Interviewer: A loop histidine stands out on our target, a bacterial XRE family transcriptional regulator, because both chains of the starting antibody Fv meet it.

The target sequence is: MAKCHISNTIRVLRFNHHEMTQQQLADLVGVTRQTIVAIENGKYSPSLELAFKISRVFNLGVEDIFSYTEEQEK

The starting Fv is: VH: QVQLVQSGAEVKKPGASVKVSCKGSGYDFTEFFIHWVRQAPGQRLEWIGEILPLKNLPRYNQKFKGRVTLTVDISASTAYMELSSLRSEDTAVYYCARNGGGGAPIDIWGQGTLVTVSS VL: DVVMTQSPLSLPVTPGEPASISCRSSQSLLLGGILTLLNWYLQKPGQSPQLLIYGASNRASGVPDRFSGSGSGTDFTLKISRVEAEDVGVYYCMQDLQRPYTFGQGTKVEIK

In silico complex, binder last:
Amino acid sequence: MAKCHISNTIRVLRFNHHEMTQQQLADLVGVTRQTIVAIENGKYSPSLELAFKISRVFNLGVEDIFSYTEEQEK
Amino acid sequence: QVQLVQSGAEVKKPGASVKVSCKGSGYDFTEFFIHWVRQAPGQRLEWIGEILPLKNLPRYNQKFKGRVTLTVDISASTAYMELSSLRSEDTAVYYCARNGGGGAPIDIWGQGTLVTVSS
Amino acid sequence: DVVMTQSPLSLPVTPGEPASISCRSSQSLLLGGILTLLNWYLQKPGQSPQLLIYGASNRASGVPDRFSGSGSGTDFTLKISRVEAEDVGVYYCMQDLQRPYTFGQGTKVEIK
């Protein structure tokens, strides 16, 4: 099972943005609801283009929403 | 229940700074934007800025460029607004407010803090 | 900045009669054809503002159904079907489409 190293605050931002649904965000950025669900849950890293599209919905920068989480190897 | 409780009224001289606190209770403090809005006597409401505690992510109205700083103390569930280089025009009631549940934007308001700037 | 313009600025009313307040924005408040980011607040004398309507037409929790909002794009209306004495105060429209978020001038509703 693939693990995404990109975390995000999309759920919190949608909630604070008129309680925007996953379907509404999907429509705004041109993807399926399932894609938004997978991104929010850390199952799928968005493309750079999609990350920018999502960020512009909230009028924030990409790094304001998305963070890279680095796991250390032994 | 959700509450925002602000610090008490302040009287300041021109050129000084003021720091208003806003303590949130009854909810997950980190997941909601805290907004700051002021109202000078007889004037419209004016948005000062917002901060998301989870990301320590402030955004400001450019009108206040360089004079306002928004901060949070997550362990105390408290937001702060500091306004510097005070002028008589900064006399106003300052509100903190939270985005509401159920899709409401700014919905939960603190009681307001009167800041008076006089010589 | 998005400019919000209300009319009238003063609205004397007779209890039991309807009232209507207009708000115009300097640009469309429609996000992506999906969300309309226009809100209405009431500030009663000596109180903090309270949310009445969000998203142009959705009543906030606990707001009586005599309050309704309508409009799209740049033109919006708040209606009170039968004004009651507790409805006095200043009504503000507000946009949260883009920062800085901005309020209208206010409409003072008072009993004549």

How should we read the designs?

Designer: Every structure and binding change is computed by a predictive model, and none is measured. Numbering runs sequentially along each chain. Antibody residues are marked VH or VL, and the rest are the target's. Each design is compared with the template, the best design so far.

Interviewer: What does VH p.Ala104Gly/p.Pro105Gly do in CDR-H3?

Designer: It is predicted to bind better and becomes the template. The proline rests against His18 and the alanine has no stable contact, whereas both glycines only graze His18. The contacts don't explain the gain, though a more flexible loop may help.

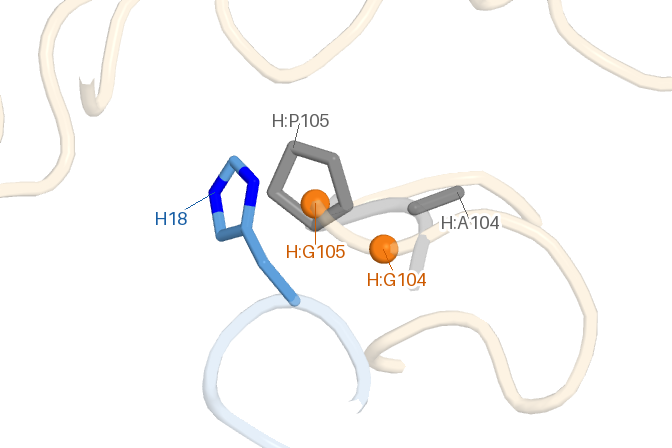
VH p.Ala104Gly/p.Pro105Gly near target His18, with old side chains gray, new ones orange and target residues blue. Throughout, dashed lines are the polar contacts of just the one model drawn; a bond that most other predictions lack is treated as absent in the text.

Interviewer: And VH p.Glu31Leu/VL p.Asp96Thr, in CDR-H1 and CDR-L3?

Designer: Predicted affinity falls. Leucine keeps the backbone hydrogen bond to Asn16 but loses glutamate's salt bridge to Arg11 and its contact with Val12. Threonine still hydrogen-bonds to His18 but no longer packs against it. Either mutation could be responsible.

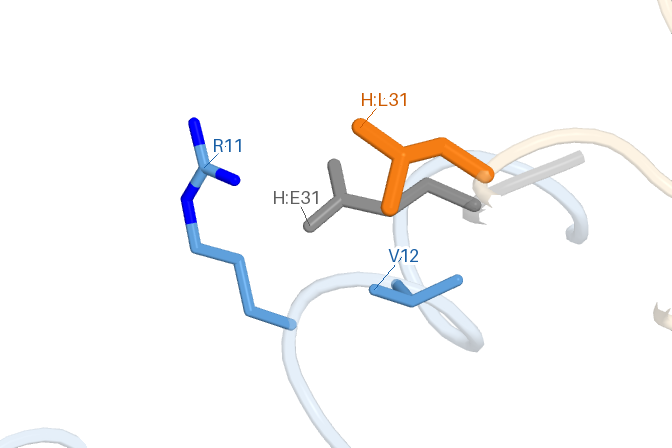
VH p.Glu31Leu with target Arg11 and Val12.

Interviewer: What about VL p.Gly55Ser in CDR-L2?

Designer: Predicted binding is about the same, so the template stays. Serine hydrogen-bonds to His18, which glycine hardly reaches. That bond may simply replace one with water.

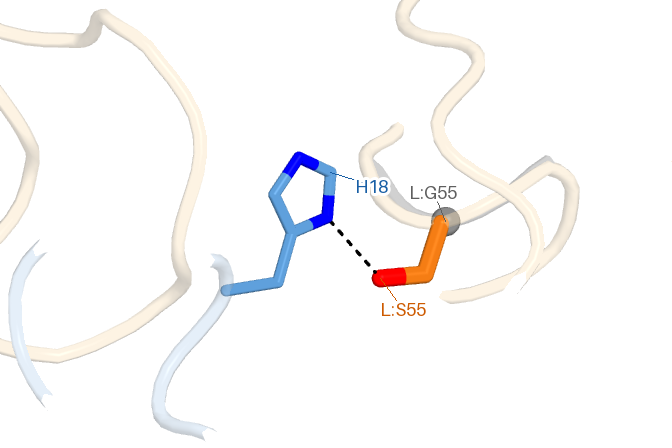
VL p.Gly55Ser beside target His18.

Interviewer: How does VL p.Leu31Phe fare in CDR-L1?

Designer: It is predicted to bind more weakly. Leucine touches Leu28, and the ring also reaches His17 and Val57. However, hydrogen bonds from VL Leu97 to Asn59 and from VL Arg99 to Phe58 disappear, suggesting that the extra bulk displaces CDR-L3.

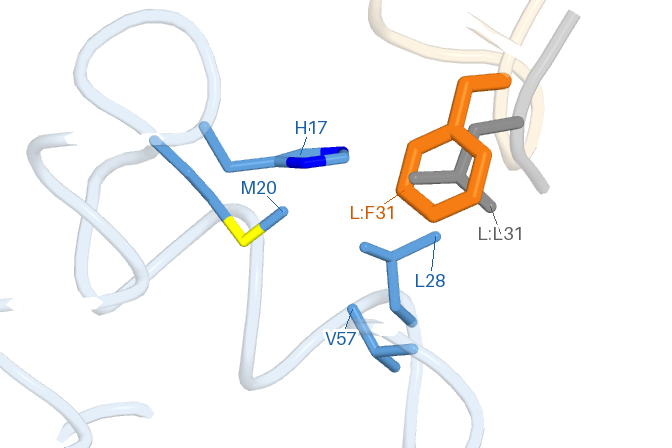
VL p.Leu31Phe among target His17, Met20, Leu28 and Val57.

Interviewer: What happens with VH p.Gly104Ser/VL p.Ile34Asn?

Designer: The pair is predicted to weaken binding. Serine, like glycine, only brushes His18. In CDR-L1, isoleucine lies along a helix at Gln24, Asp27 and Leu28, while asparagine just hydrogen-bonds to Gln24. Lost nonpolar packing is a plausible cause, though the serine may contribute.

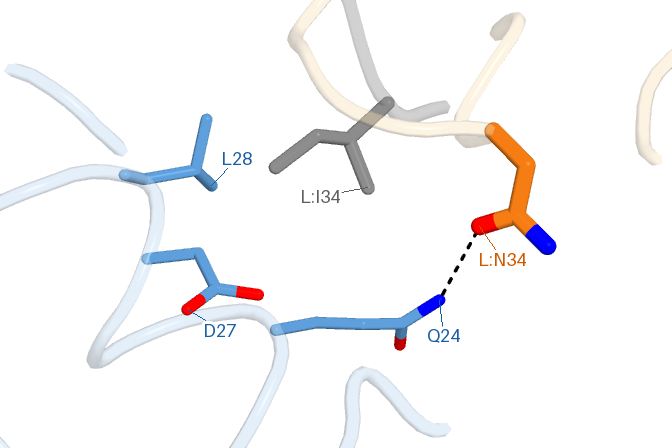
VL p.Ile34Asn with target Gln24, Asp27 and Leu28.

Interviewer: And VH p.Glu31Met/p.Leu52Trp?

Designer: Predicted affinity holds level, and neither is kept. In CDR-H2, tryptophan extends leucine's Val12 contact to Thr9, Leu13 and Leu60. Meanwhile, methionine gives up the Arg11 salt bridge, and VH Lys55 loses Thr9 and Ser67. Gains and losses may cancel.

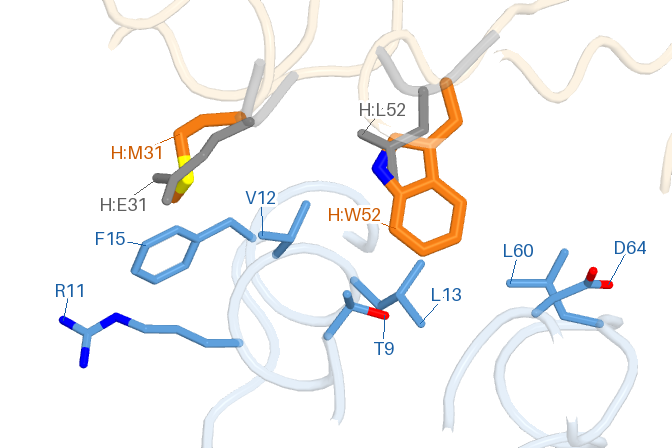
VH p.Glu31Met/p.Leu52Trp with target residues including Thr9, Arg11, Val12, Leu13 and Leu60.

Interviewer: Back in CDR-L2, what does VL p.Gly55Asp do?

Designer: It is predicted to bind about as well as the template. Aspartate turns a glancing contact with His18 into packing and a hydrogen bond. As with serine, shedding water may offset the benefit, and glycine stays.

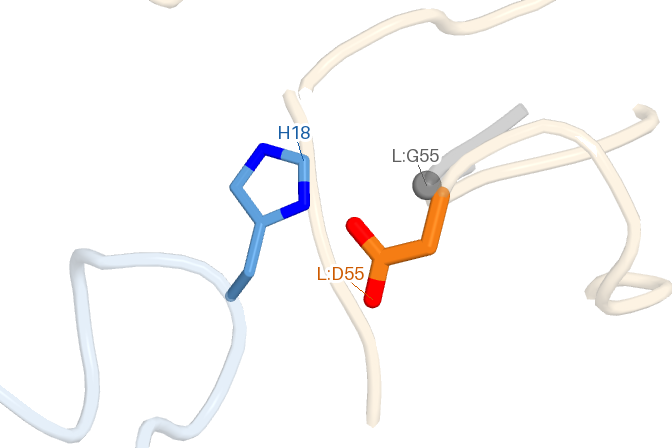
VL p.Gly55Asp beside target His18.

Interviewer: What about VH p.Phe33Ser/p.Asn99Tyr, in CDR-H1 and CDR-H3?

Designer: Predicted binding is far weaker. In the template, phenylalanine sits against Leu13 and Asn16, and asparagine hydrogen-bonds to the Asn16 backbone. The mutant cannot be placed reliably, so its contacts are unknown. Serine might leave a cavity, or tyrosine might crowd Asn16.

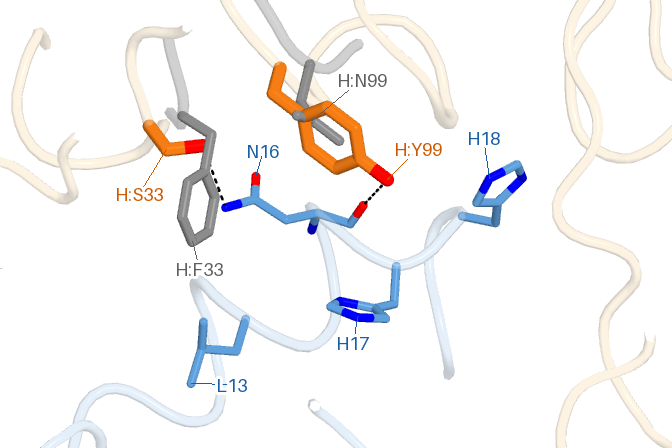
VH p.Phe33Ser/p.Asn99Tyr with target Leu13, Asn16, His17 and His18.

Interviewer: And VH p.Asn99Val on its own?

Designer: Predicted affinity rises, making this the template. Valine gives up the hydrogen bond but nestles against Phe15 as well as Asn16. The backbones of VH Gly103 and VH Gly104 also gain hydrogen bonds to the Glu19 backbone and to His18, respectively. A compact nonpolar side chain seems to seat this loop better.

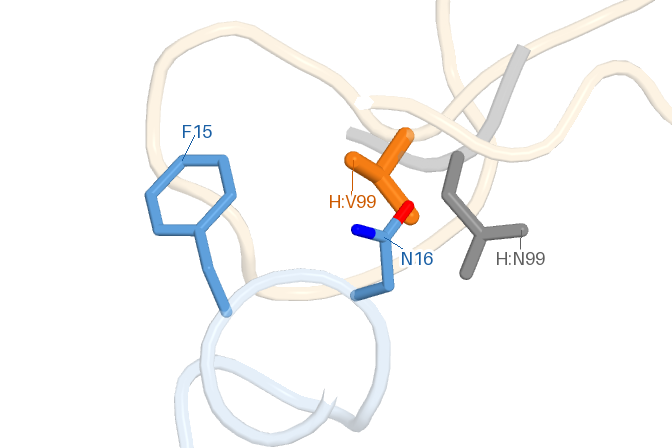
VH p.Asn99Val with target Phe15 and Asn16.

Interviewer: How does VL p.Ile34Leu/p.Gln98Tyr compare?

Designer: Predicted binding barely moves, and the template stands. Leucine loses Gln24 but still covers Asp27 and Leu28, which may be enough. In CDR-L3, glutamine only skims Asn59, and tyrosine finds no lasting partner.

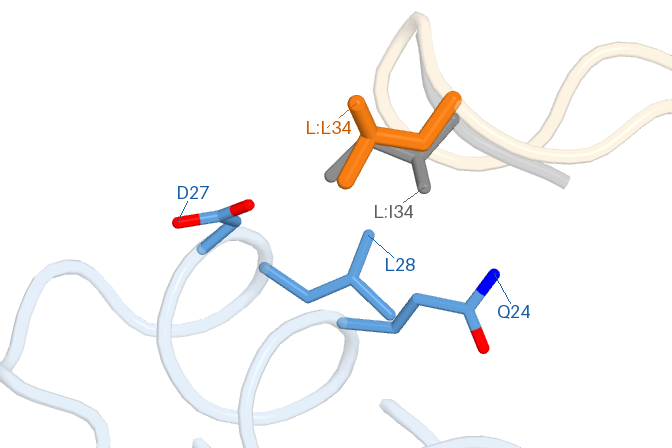
VL p.Ile34Leu with target Gln24, Asp27 and Leu28.

Interviewer: What does VH p.Pro58Ile do in CDR-H2?

Designer: It is predicted to bind more tightly and is carried forward. Neither residue contacts the target steadily, but nearby VH Lys55 gains a hydrogen bond to the Glu63 backbone. The effect looks indirect, perhaps because replacing proline lets the loop adjust.

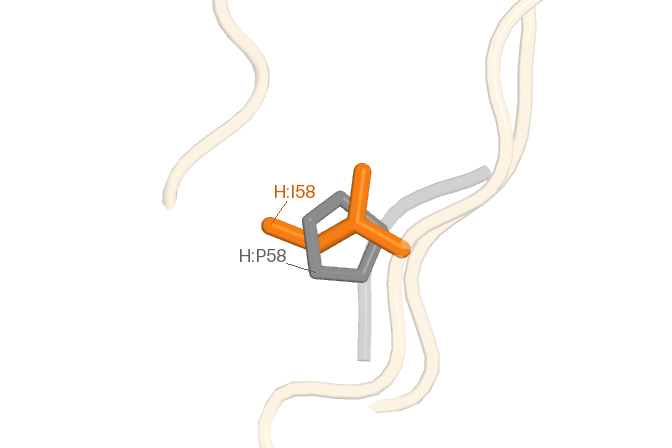
VH p.Pro58Ile, with no target residue close enough to draw.

Interviewer: And VL p.Leu35Val in CDR-L1?

Designer: Predicted affinity is essentially unchanged, so leucine remains. The shorter valine loses Met20 and scarcely reaches Gln24. CDR-H3 loses its Phe15 contact and Glu19 bond but adds backbone bonds to His18, possibly compensating.

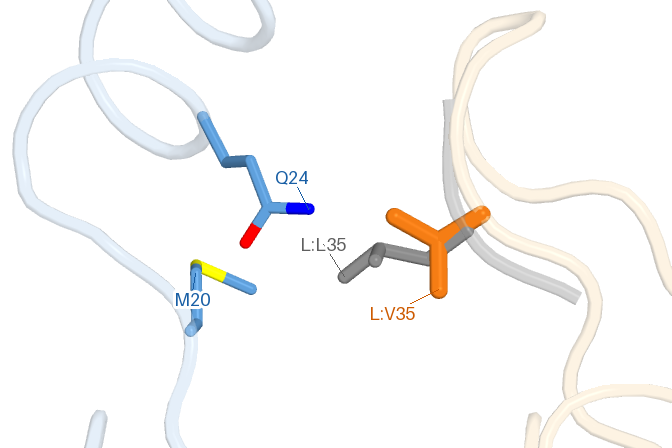
VL p.Leu35Val with target Met20 and Gln24.

Interviewer: What comes of VH p.Gly103Asp/VL p.Asp96Glu?

Designer: That design is predicted to bind far worse. The new glutamate preserves the hydrogen bond and packing with His18, but the new aspartate loses glycine's backbone bond to Glu19. Charge repulsion or loop strain could be responsible, though neither mutation is seen alone.

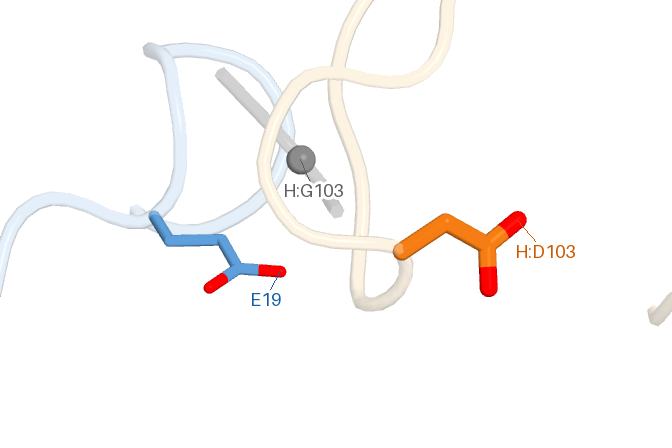
VH p.Gly103Asp near target Glu19, with the old binder laid onto the new pose.

Interviewer: What about VL p.Leu97Ile in CDR-L3?

Designer: Predicted binding is much the same, and the template is retained. Both residues hydrogen-bond to Asn59 through their backbone, which probably makes this swap unimportant.

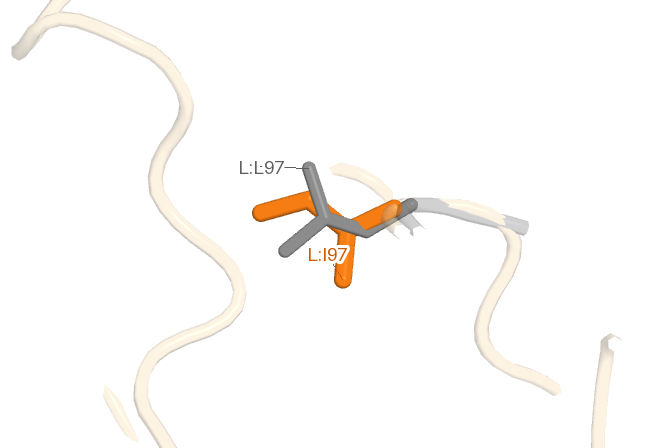
VL p.Leu97Ile, with no target residue near enough to show.

Interviewer: And VH p.Leu57Gln/p.Gly103Leu?

Designer: Predicted affinity falls sharply. In CDR-H2, glutamine keeps the contacts with Leu60 and Asp64. The new leucine leans on Glu19 but loses the backbone bond, and VH Gly104 lets go of His18. Both designs replacing VH Gly103 fare badly, which suggests that loop shape matters beyond charge, although each carries another mutation.

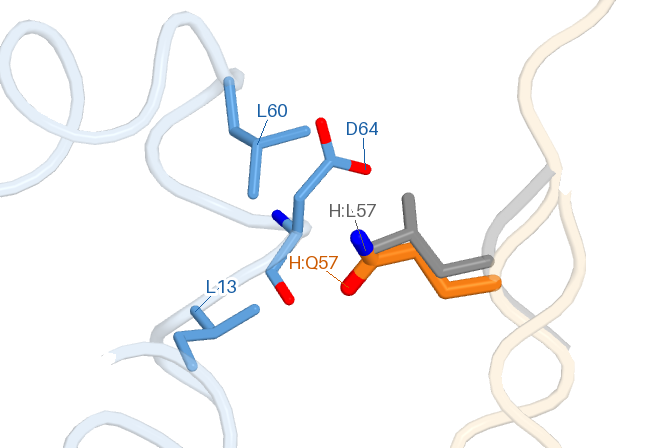
VH p.Leu57Gln with target Leu13, Leu60 and Asp64.

Interviewer: Which design ranks highest overall?

Designer: VH p.Pro58Ile/p.Asn99Val/p.Ala104Gly/p.Pro105Gly, with VL unchanged. It is predicted to bind far better than the start, and its interface is modelled with confidence.

Its sequence is: VH: QVQLVQSGAEVKKPGASVKVSCKGSGYDFTEFFIHWVRQAPGQRLEWIGEILPLKNLIRYNQKFKGRVTLTVDISASTAYMELSSLRSEDTAVYYCARVGGGGGGIDIWGQGTLVTVSS VL: DVVMTQSPLSLPVTPGEPASISCRSSQSLLLGGILTLLNWYLQKPGQSPQLLIYGASNRASGVPDRFSGSGSGTDFTLKISRVEAEDVGVYYCMQDLQRPYTFGQGTKVEIK

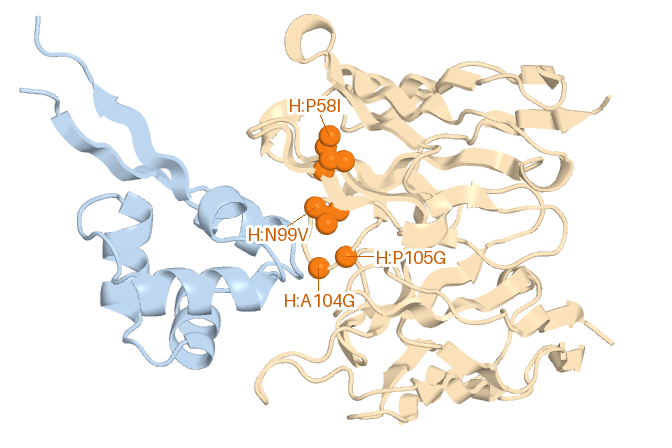
The final complex, with the target pale blue, the binder pale orange and side chains that differ from the start as orange spheres.

Interviewer: So what does this target want from a binder?

Designer: The predictions favor a close fit along Phe15 to Glu19. That means compact, nonpolar VH Val99 against Phe15 and Asn16, aromatic VH Phe33 against Leu13 and Asn16, and a glycine-rich CDR-H3 whose backbone bonds to His18 and Glu19. VL Asp96 also holds His18.

Around that core, the favored design pairs VH Glu31 with Arg11 and VH Arg59 with Asp64, and covers Leu28 with aliphatic VL Leu31 and VL Ile34. Isoleucine is preferred to proline at VH 58, apparently through its effect on the loop.

The predictions argue against phenylalanine at VL 31. Less certainly, since the mutations come in pairs, they disfavor replacing VH Gly103, making VL 34 polar, or combining a small VH 33 with a bulky VH 99. Extra hydrogen bonding to His18 from VL 55 brings no predicted gain.